# Substitutions in a nanobody against a catalase immune-responsive domain

The starting design was a nanobody that laid its CDR2 and CDR3 loops across the helices of its target, a catalase immune-responsive domain-containing protein from leotiomyceta. All structures and binding outcomes here come from computation, not experiment.

Target sequence: MSPQARENTCHNTAKYLNFVQFPEIQTDYLAQIYNISPDYAQGVFDRLREQKFTMEEIKAKAEDAHTWYREKKFLSSDDSN

Starting nanobody: QVQLQESGGGLVQAGGSLRLSCVASGRTISTDIMVWFRQAPGKERKFVAAIVAEYTKYAESVKGRFTISRDNAKNTVHLQMNSLKPEDTAVYYCHSDSLSDFRHYWGKGTQVTVSS

Numbering runs sequentially along each chain. In CDR2, Ala50, Val52, Tyr55 and Lys57 covered a patch around target Ile36 and Tyr40. In CDR3, Asp97 hydrogen-bonded to target Gln32, while Leu99 and Phe102 met a largely hydrophobic surface. CDR1 lay against target Tyr29, Gln32 and Ile33, and framework Phe37 reached target Tyr69 and Phe74.

## Leu99Lys/Ser100Tyr

This CDR3 pair left predicted affinity about unchanged, so the starting design remained the baseline. Leu99 had rested against target Thr13, Tyr16, Leu17 and Tyr29. Lysine lost Leu17 but kept the others and hydrogen-bonded to Thr13, while the new Tyr100 reached target Tyr16. Lysine's long aliphatic stem may have partly stood in for leucine.

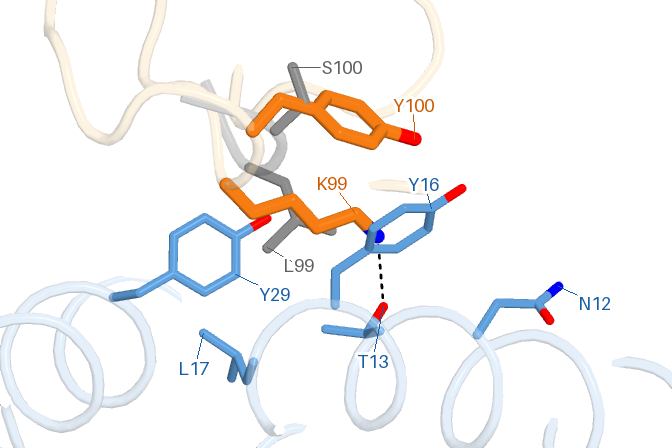
Leu99Lys/Ser100Tyr near target Thr13, Tyr16 and Tyr29, with old side chains gray, new ones orange and target residues blue. In every panel, a dashed line is a polar contact in that particular model; the text goes by what most predictions agree on, which may be fewer bonds.

## Ala53Pro

Ala53Pro, in CDR2, ranked far lower than the baseline. Alanine had only grazed target Thr9 and Tyr40, yet with proline the nanobody could not be placed reliably. Proline restricts the backbone and removes its amide hydrogen, so the loop's shape probably suffered.

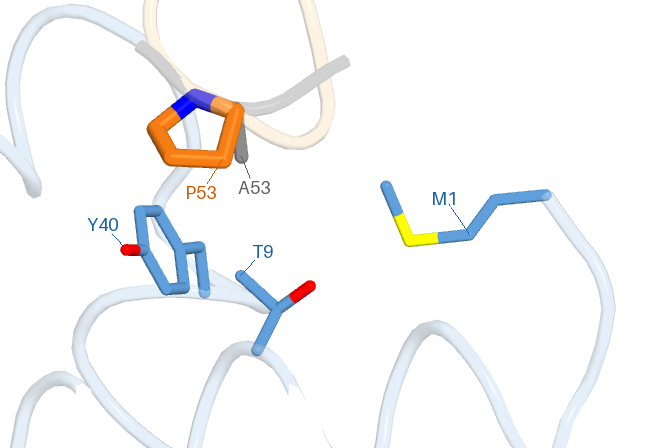
Ala53Pro laid onto the earlier design's pose, near target Thr9 and Tyr40.

## Val52Trp

With Val52Trp, the modelled interface deteriorated sharply. This CDR2 valine had fitted against target Ile36 and Tyr40, and the candidate had no dependable binding mode. An indole ring was presumably too large for the space.

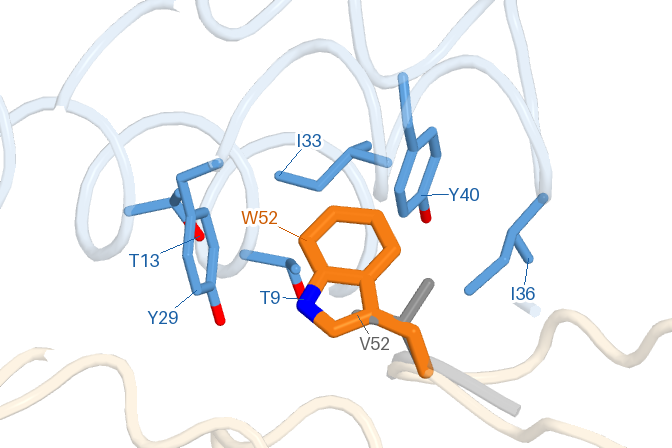
Val52Trp among target Tyr29, Ile33, Ile36 and Tyr40.

## Lys57Glu

The CDR2 charge reversal Lys57Glu came out behind in the prediction. Lysine had lain along target Ile36 and donated a hydrogen bond to the backbone of target Asn35. Glutamate is shorter and cannot donate that bond, which may explain why the candidate's placement became uncertain.

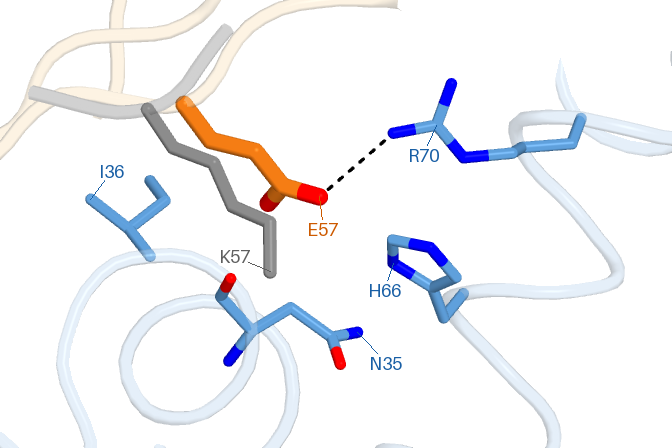
Lys57Glu with target Asn35, Ile36, His66 and Arg70.

## Ala53Asn/Glu54Gln

Predicted affinity increased with Ala53Asn/Glu54Gln, and this CDR2 pair entered the baseline. Asn53 settled against target Thr9 and hydrogen-bonded to target Tyr40, both of which alanine had only brushed. Gln54 kept glutamate's contact with target Met1 and added a hydrogen bond to Thr9. Neutral amides seem to suit these two target hydroxyls, although this candidate could not separate their contributions.

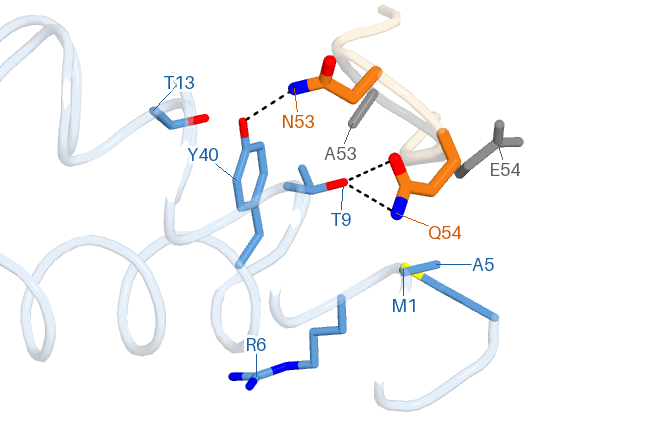
Ala53Asn/Glu54Gln beside target Met1, Thr9 and Tyr40.

## Lys57Tyr/Asp97Ile

The Lys57Tyr/Asp97Ile candidate was much less likely to bind, by the model. In the baseline, Lys57 leaned on target Ile36, while Asp97 touched target Tyr29 and hydrogen-bonded to target Gln32. Isoleucine cannot make that bond and tyrosine adds a bulky ring, so either could explain why no convincing complex emerged.

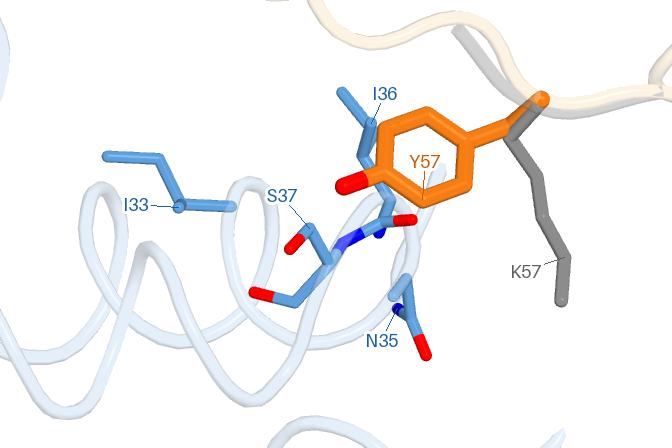
Lys57Tyr superimposed on the earlier design's pose, near target Asn35 and Ile36.

## Tyr55His

Tyr55His caused a large decrease in predicted affinity. The CDR2 tyrosine had spanned target Met1, Ser37 and Tyr40, and with histidine the nanobody's position was poorly defined. A smaller, more polar ring probably could not cover the same surface.

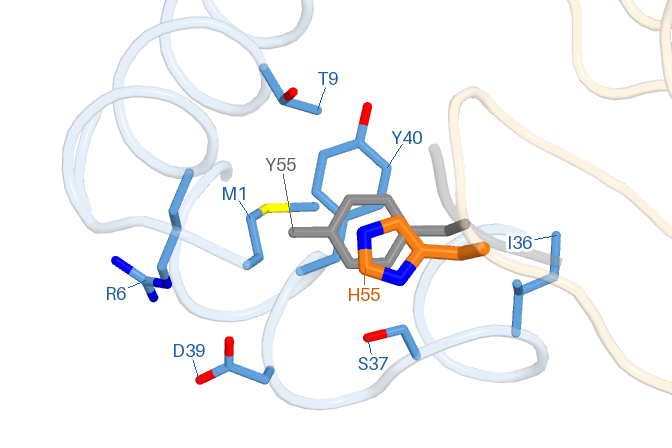
Tyr55His with target Met1, Ser37 and Tyr40.

## Lys57Tyr

On its own, Lys57Tyr fell far behind in the prediction. Lysine had been in contact with target Ile36, whereas tyrosine gave no reliable arrangement. Together with the glutamate result, this suggests a preference for a slender, flexible, positively charged side chain. Tyrosine alone could also account for the Lys57Tyr/Asp97Ile result, leaving the effect of Asp97Ile unknown.

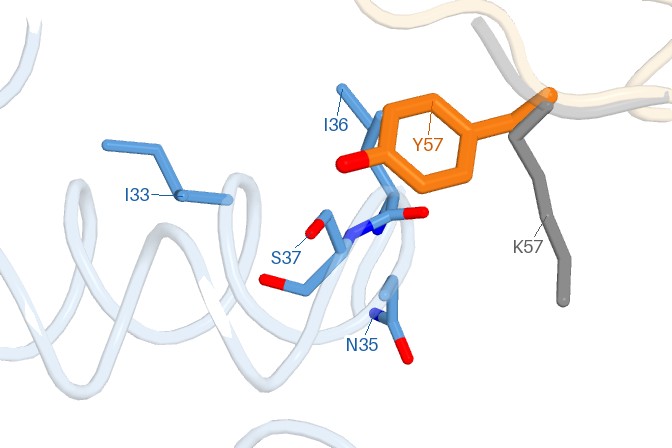
Lys57Tyr placed on the earlier design's pose, beside target Ile33, Asn35, Ile36 and Ser37.

## Tyr55Ile/Leu99Pro

The modelled interface deteriorated badly with Tyr55Ile/Leu99Pro. The pair removed both the CDR2 ring lying against target Tyr40 and the CDR3 leucine lying against target Tyr16 and Tyr29, and no trustworthy pose remained. Lost packing and a proline-constrained loop are both plausible causes, but they cannot be told apart here.

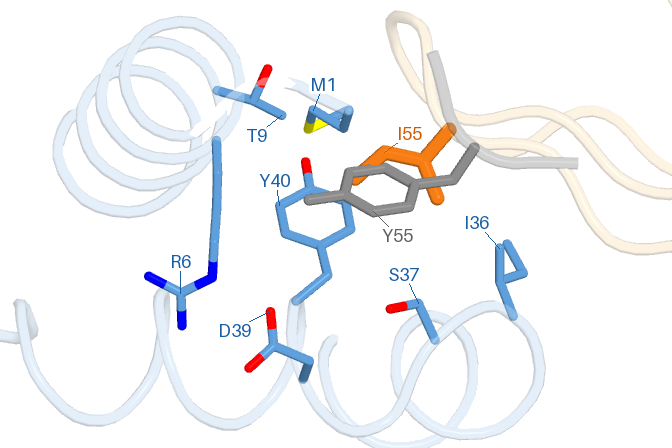
Tyr55Ile near target Met1, Ser37 and Tyr40.

## Val52Tyr

Val52Tyr ranked far below the baseline. As with tryptophan, replacing the compact valine beside target Ile36 and Tyr40 left the complex unresolved. Both aromatic substitutions point to a tight space at this CDR2 position.

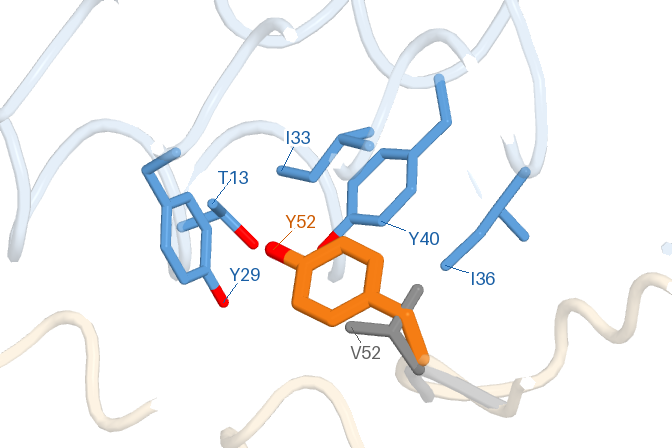
Val52Tyr overlaid on the earlier design's pose, with target Ile33, Ile36 and Tyr40.

## Ser98Gly

Ser98Gly came out ahead in the prediction and was carried forward. The CDR3 serine had made no consistent target contact, and glycine only skimmed target Tyr29, so direct contacts hardly explain the gain. The nanobody did shift on the target, and glycine's backbone freedom may have let the loop settle more comfortably.

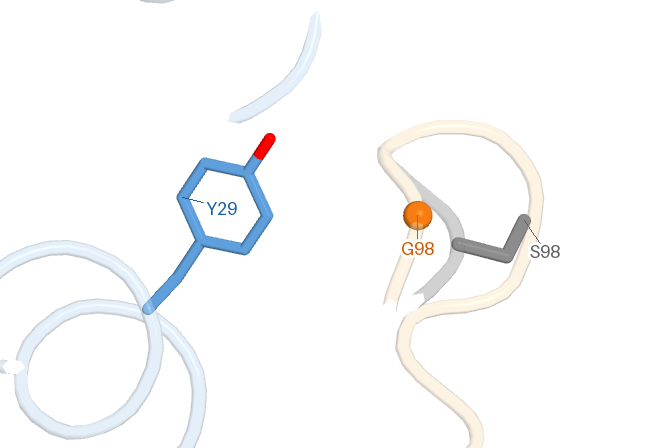
Ser98Gly beside target Tyr29.

## Gln54Val/Tyr55Ser

Predicted affinity decreased steeply with Gln54Val/Tyr55Ser. Valine could not reproduce the hydrogen bond from Gln54 to target Thr9, and serine lacked the ring that had covered target Met1, Ser37 and Tyr40. The candidate found no clear orientation. Neither CDR2 substitution was isolated, but the result agrees with the other replacements of Tyr55.

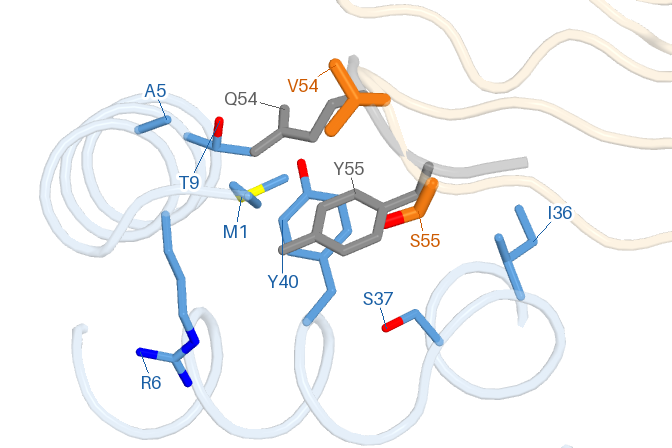
Gln54Val/Tyr55Ser with target Met1, Thr9, Ser37 and Tyr40.

## Asp97Glu

The modelled interface improved with Asp97Glu, which joined the baseline. Glutamate kept the hydrogen bond to target Gln32 but gave up aspartate's contact with target Tyr29. Elsewhere, binder Ile33 gained contact with target Ile33 and binder Leu99 with target Leu17, while binder Arg45 left target Tyr69. The extra methylene may have preserved the CDR3 hydrogen bond while letting nearby hydrophobic residues sit closer.

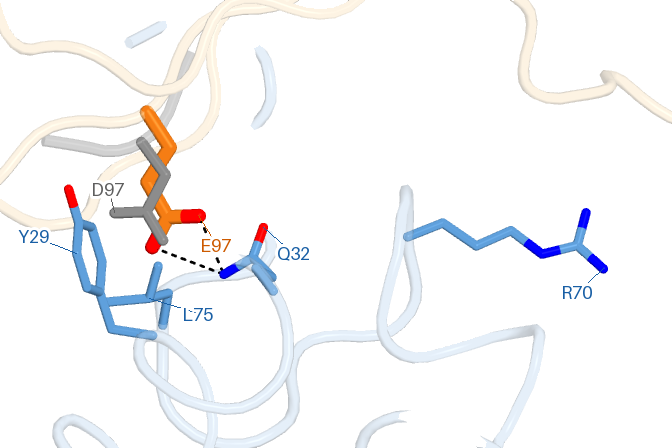
Asp97Glu near target Tyr29, Gln32 and Arg70.

## Leu99Met

Leu99Met ranked about level with the baseline and was not kept. Methionine met the same target residues as leucine: Thr13, Tyr16, Leu17 and Tyr29. As the earlier lysine had suggested, this CDR3 site appears to accept several side chains with enough aliphatic length.

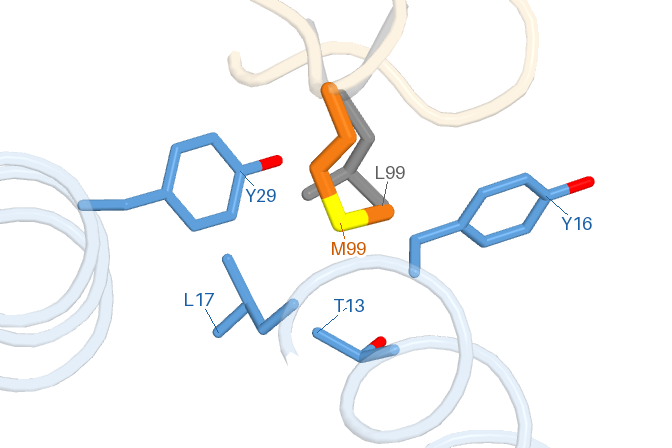
Leu99Met among target Thr13, Tyr16, Leu17 and Tyr29.

## Asp101Glu

Asp101Glu made the nanobody less likely to bind, by the model. Neither acid engaged the target consistently, but binder Leu99 lost its contact with target Leu17. The effect was probably indirect, perhaps through the conformation of CDR3.

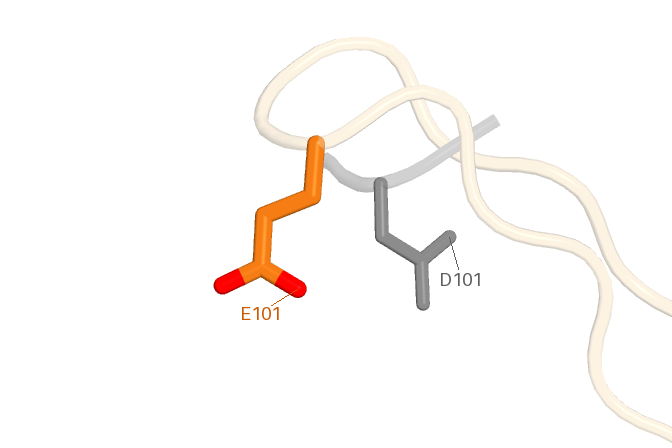
Asp101Glu, with no target residue close enough to be drawn.

## Asn53Ala

The reversion Asn53Ala decreased predicted affinity. Alanine lost the hydrogen bond to target Tyr40 and made only glancing contact with target Thr9. Binder Ile33 also parted from target Gln32, and binder Leu99 from target Leu17. Because Gln54 stayed in place, this candidate supports a contribution from Asn53 itself.

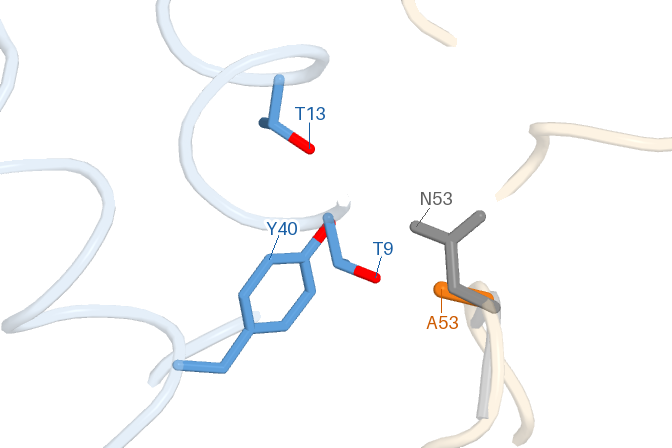
Asn53Ala beside target Thr9, Thr13 and Tyr40.

## Ala53Asn/Glu54Gln/Asp97Glu/Ser98Gly

The best design overall carried these four substitutions. It ranked far higher than the starting nanobody, and its interface was predicted with confidence.

Final nanobody: QVQLQESGGGLVQAGGSLRLSCVASGRTISTDIMVWFRQAPGKERKFVAAIVNQYTKYAESVKGRFTISRDNAKNTVHLQMNSLKPEDTAVYYCHSEGLSDFRHYWGKGTQVTVSS

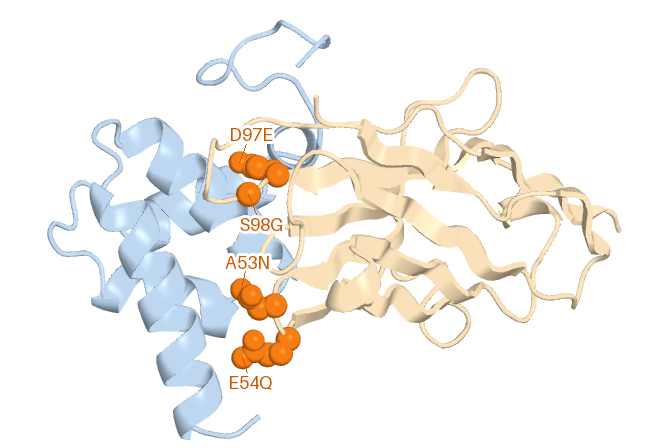
The final complex, with the target pale blue, the binder pale orange and side chains that differ from the start as orange spheres.

## What this target wants from a binder

Around target Ile36 and Tyr40, the predictions favor a closely fitted CDR2, with compact valine at binder position 52, tyrosine at 55 and lysine at 57. They also favor amides at 53 and 54 to hydrogen-bond with target Tyr40 and Thr9, although only Asn53 was tested on its own.

In CDR3, they favor glutamate at 97 reaching target Gln32, glycine at 98, and leucine or methionine at 99 against target Tyr16, Leu17 and Tyr29. Binder Ile33 and Phe102 completed the packing around target Tyr29 but were never varied.

The predictions argue against aromatic rings at binder position 52, proline at 53, smaller replacements for Tyr55, and glutamate or tyrosine at 57. Even a conservative change needs attention to its site, since lengthening aspartate to glutamate improved the modelled interface at 97 and worsened it at 101.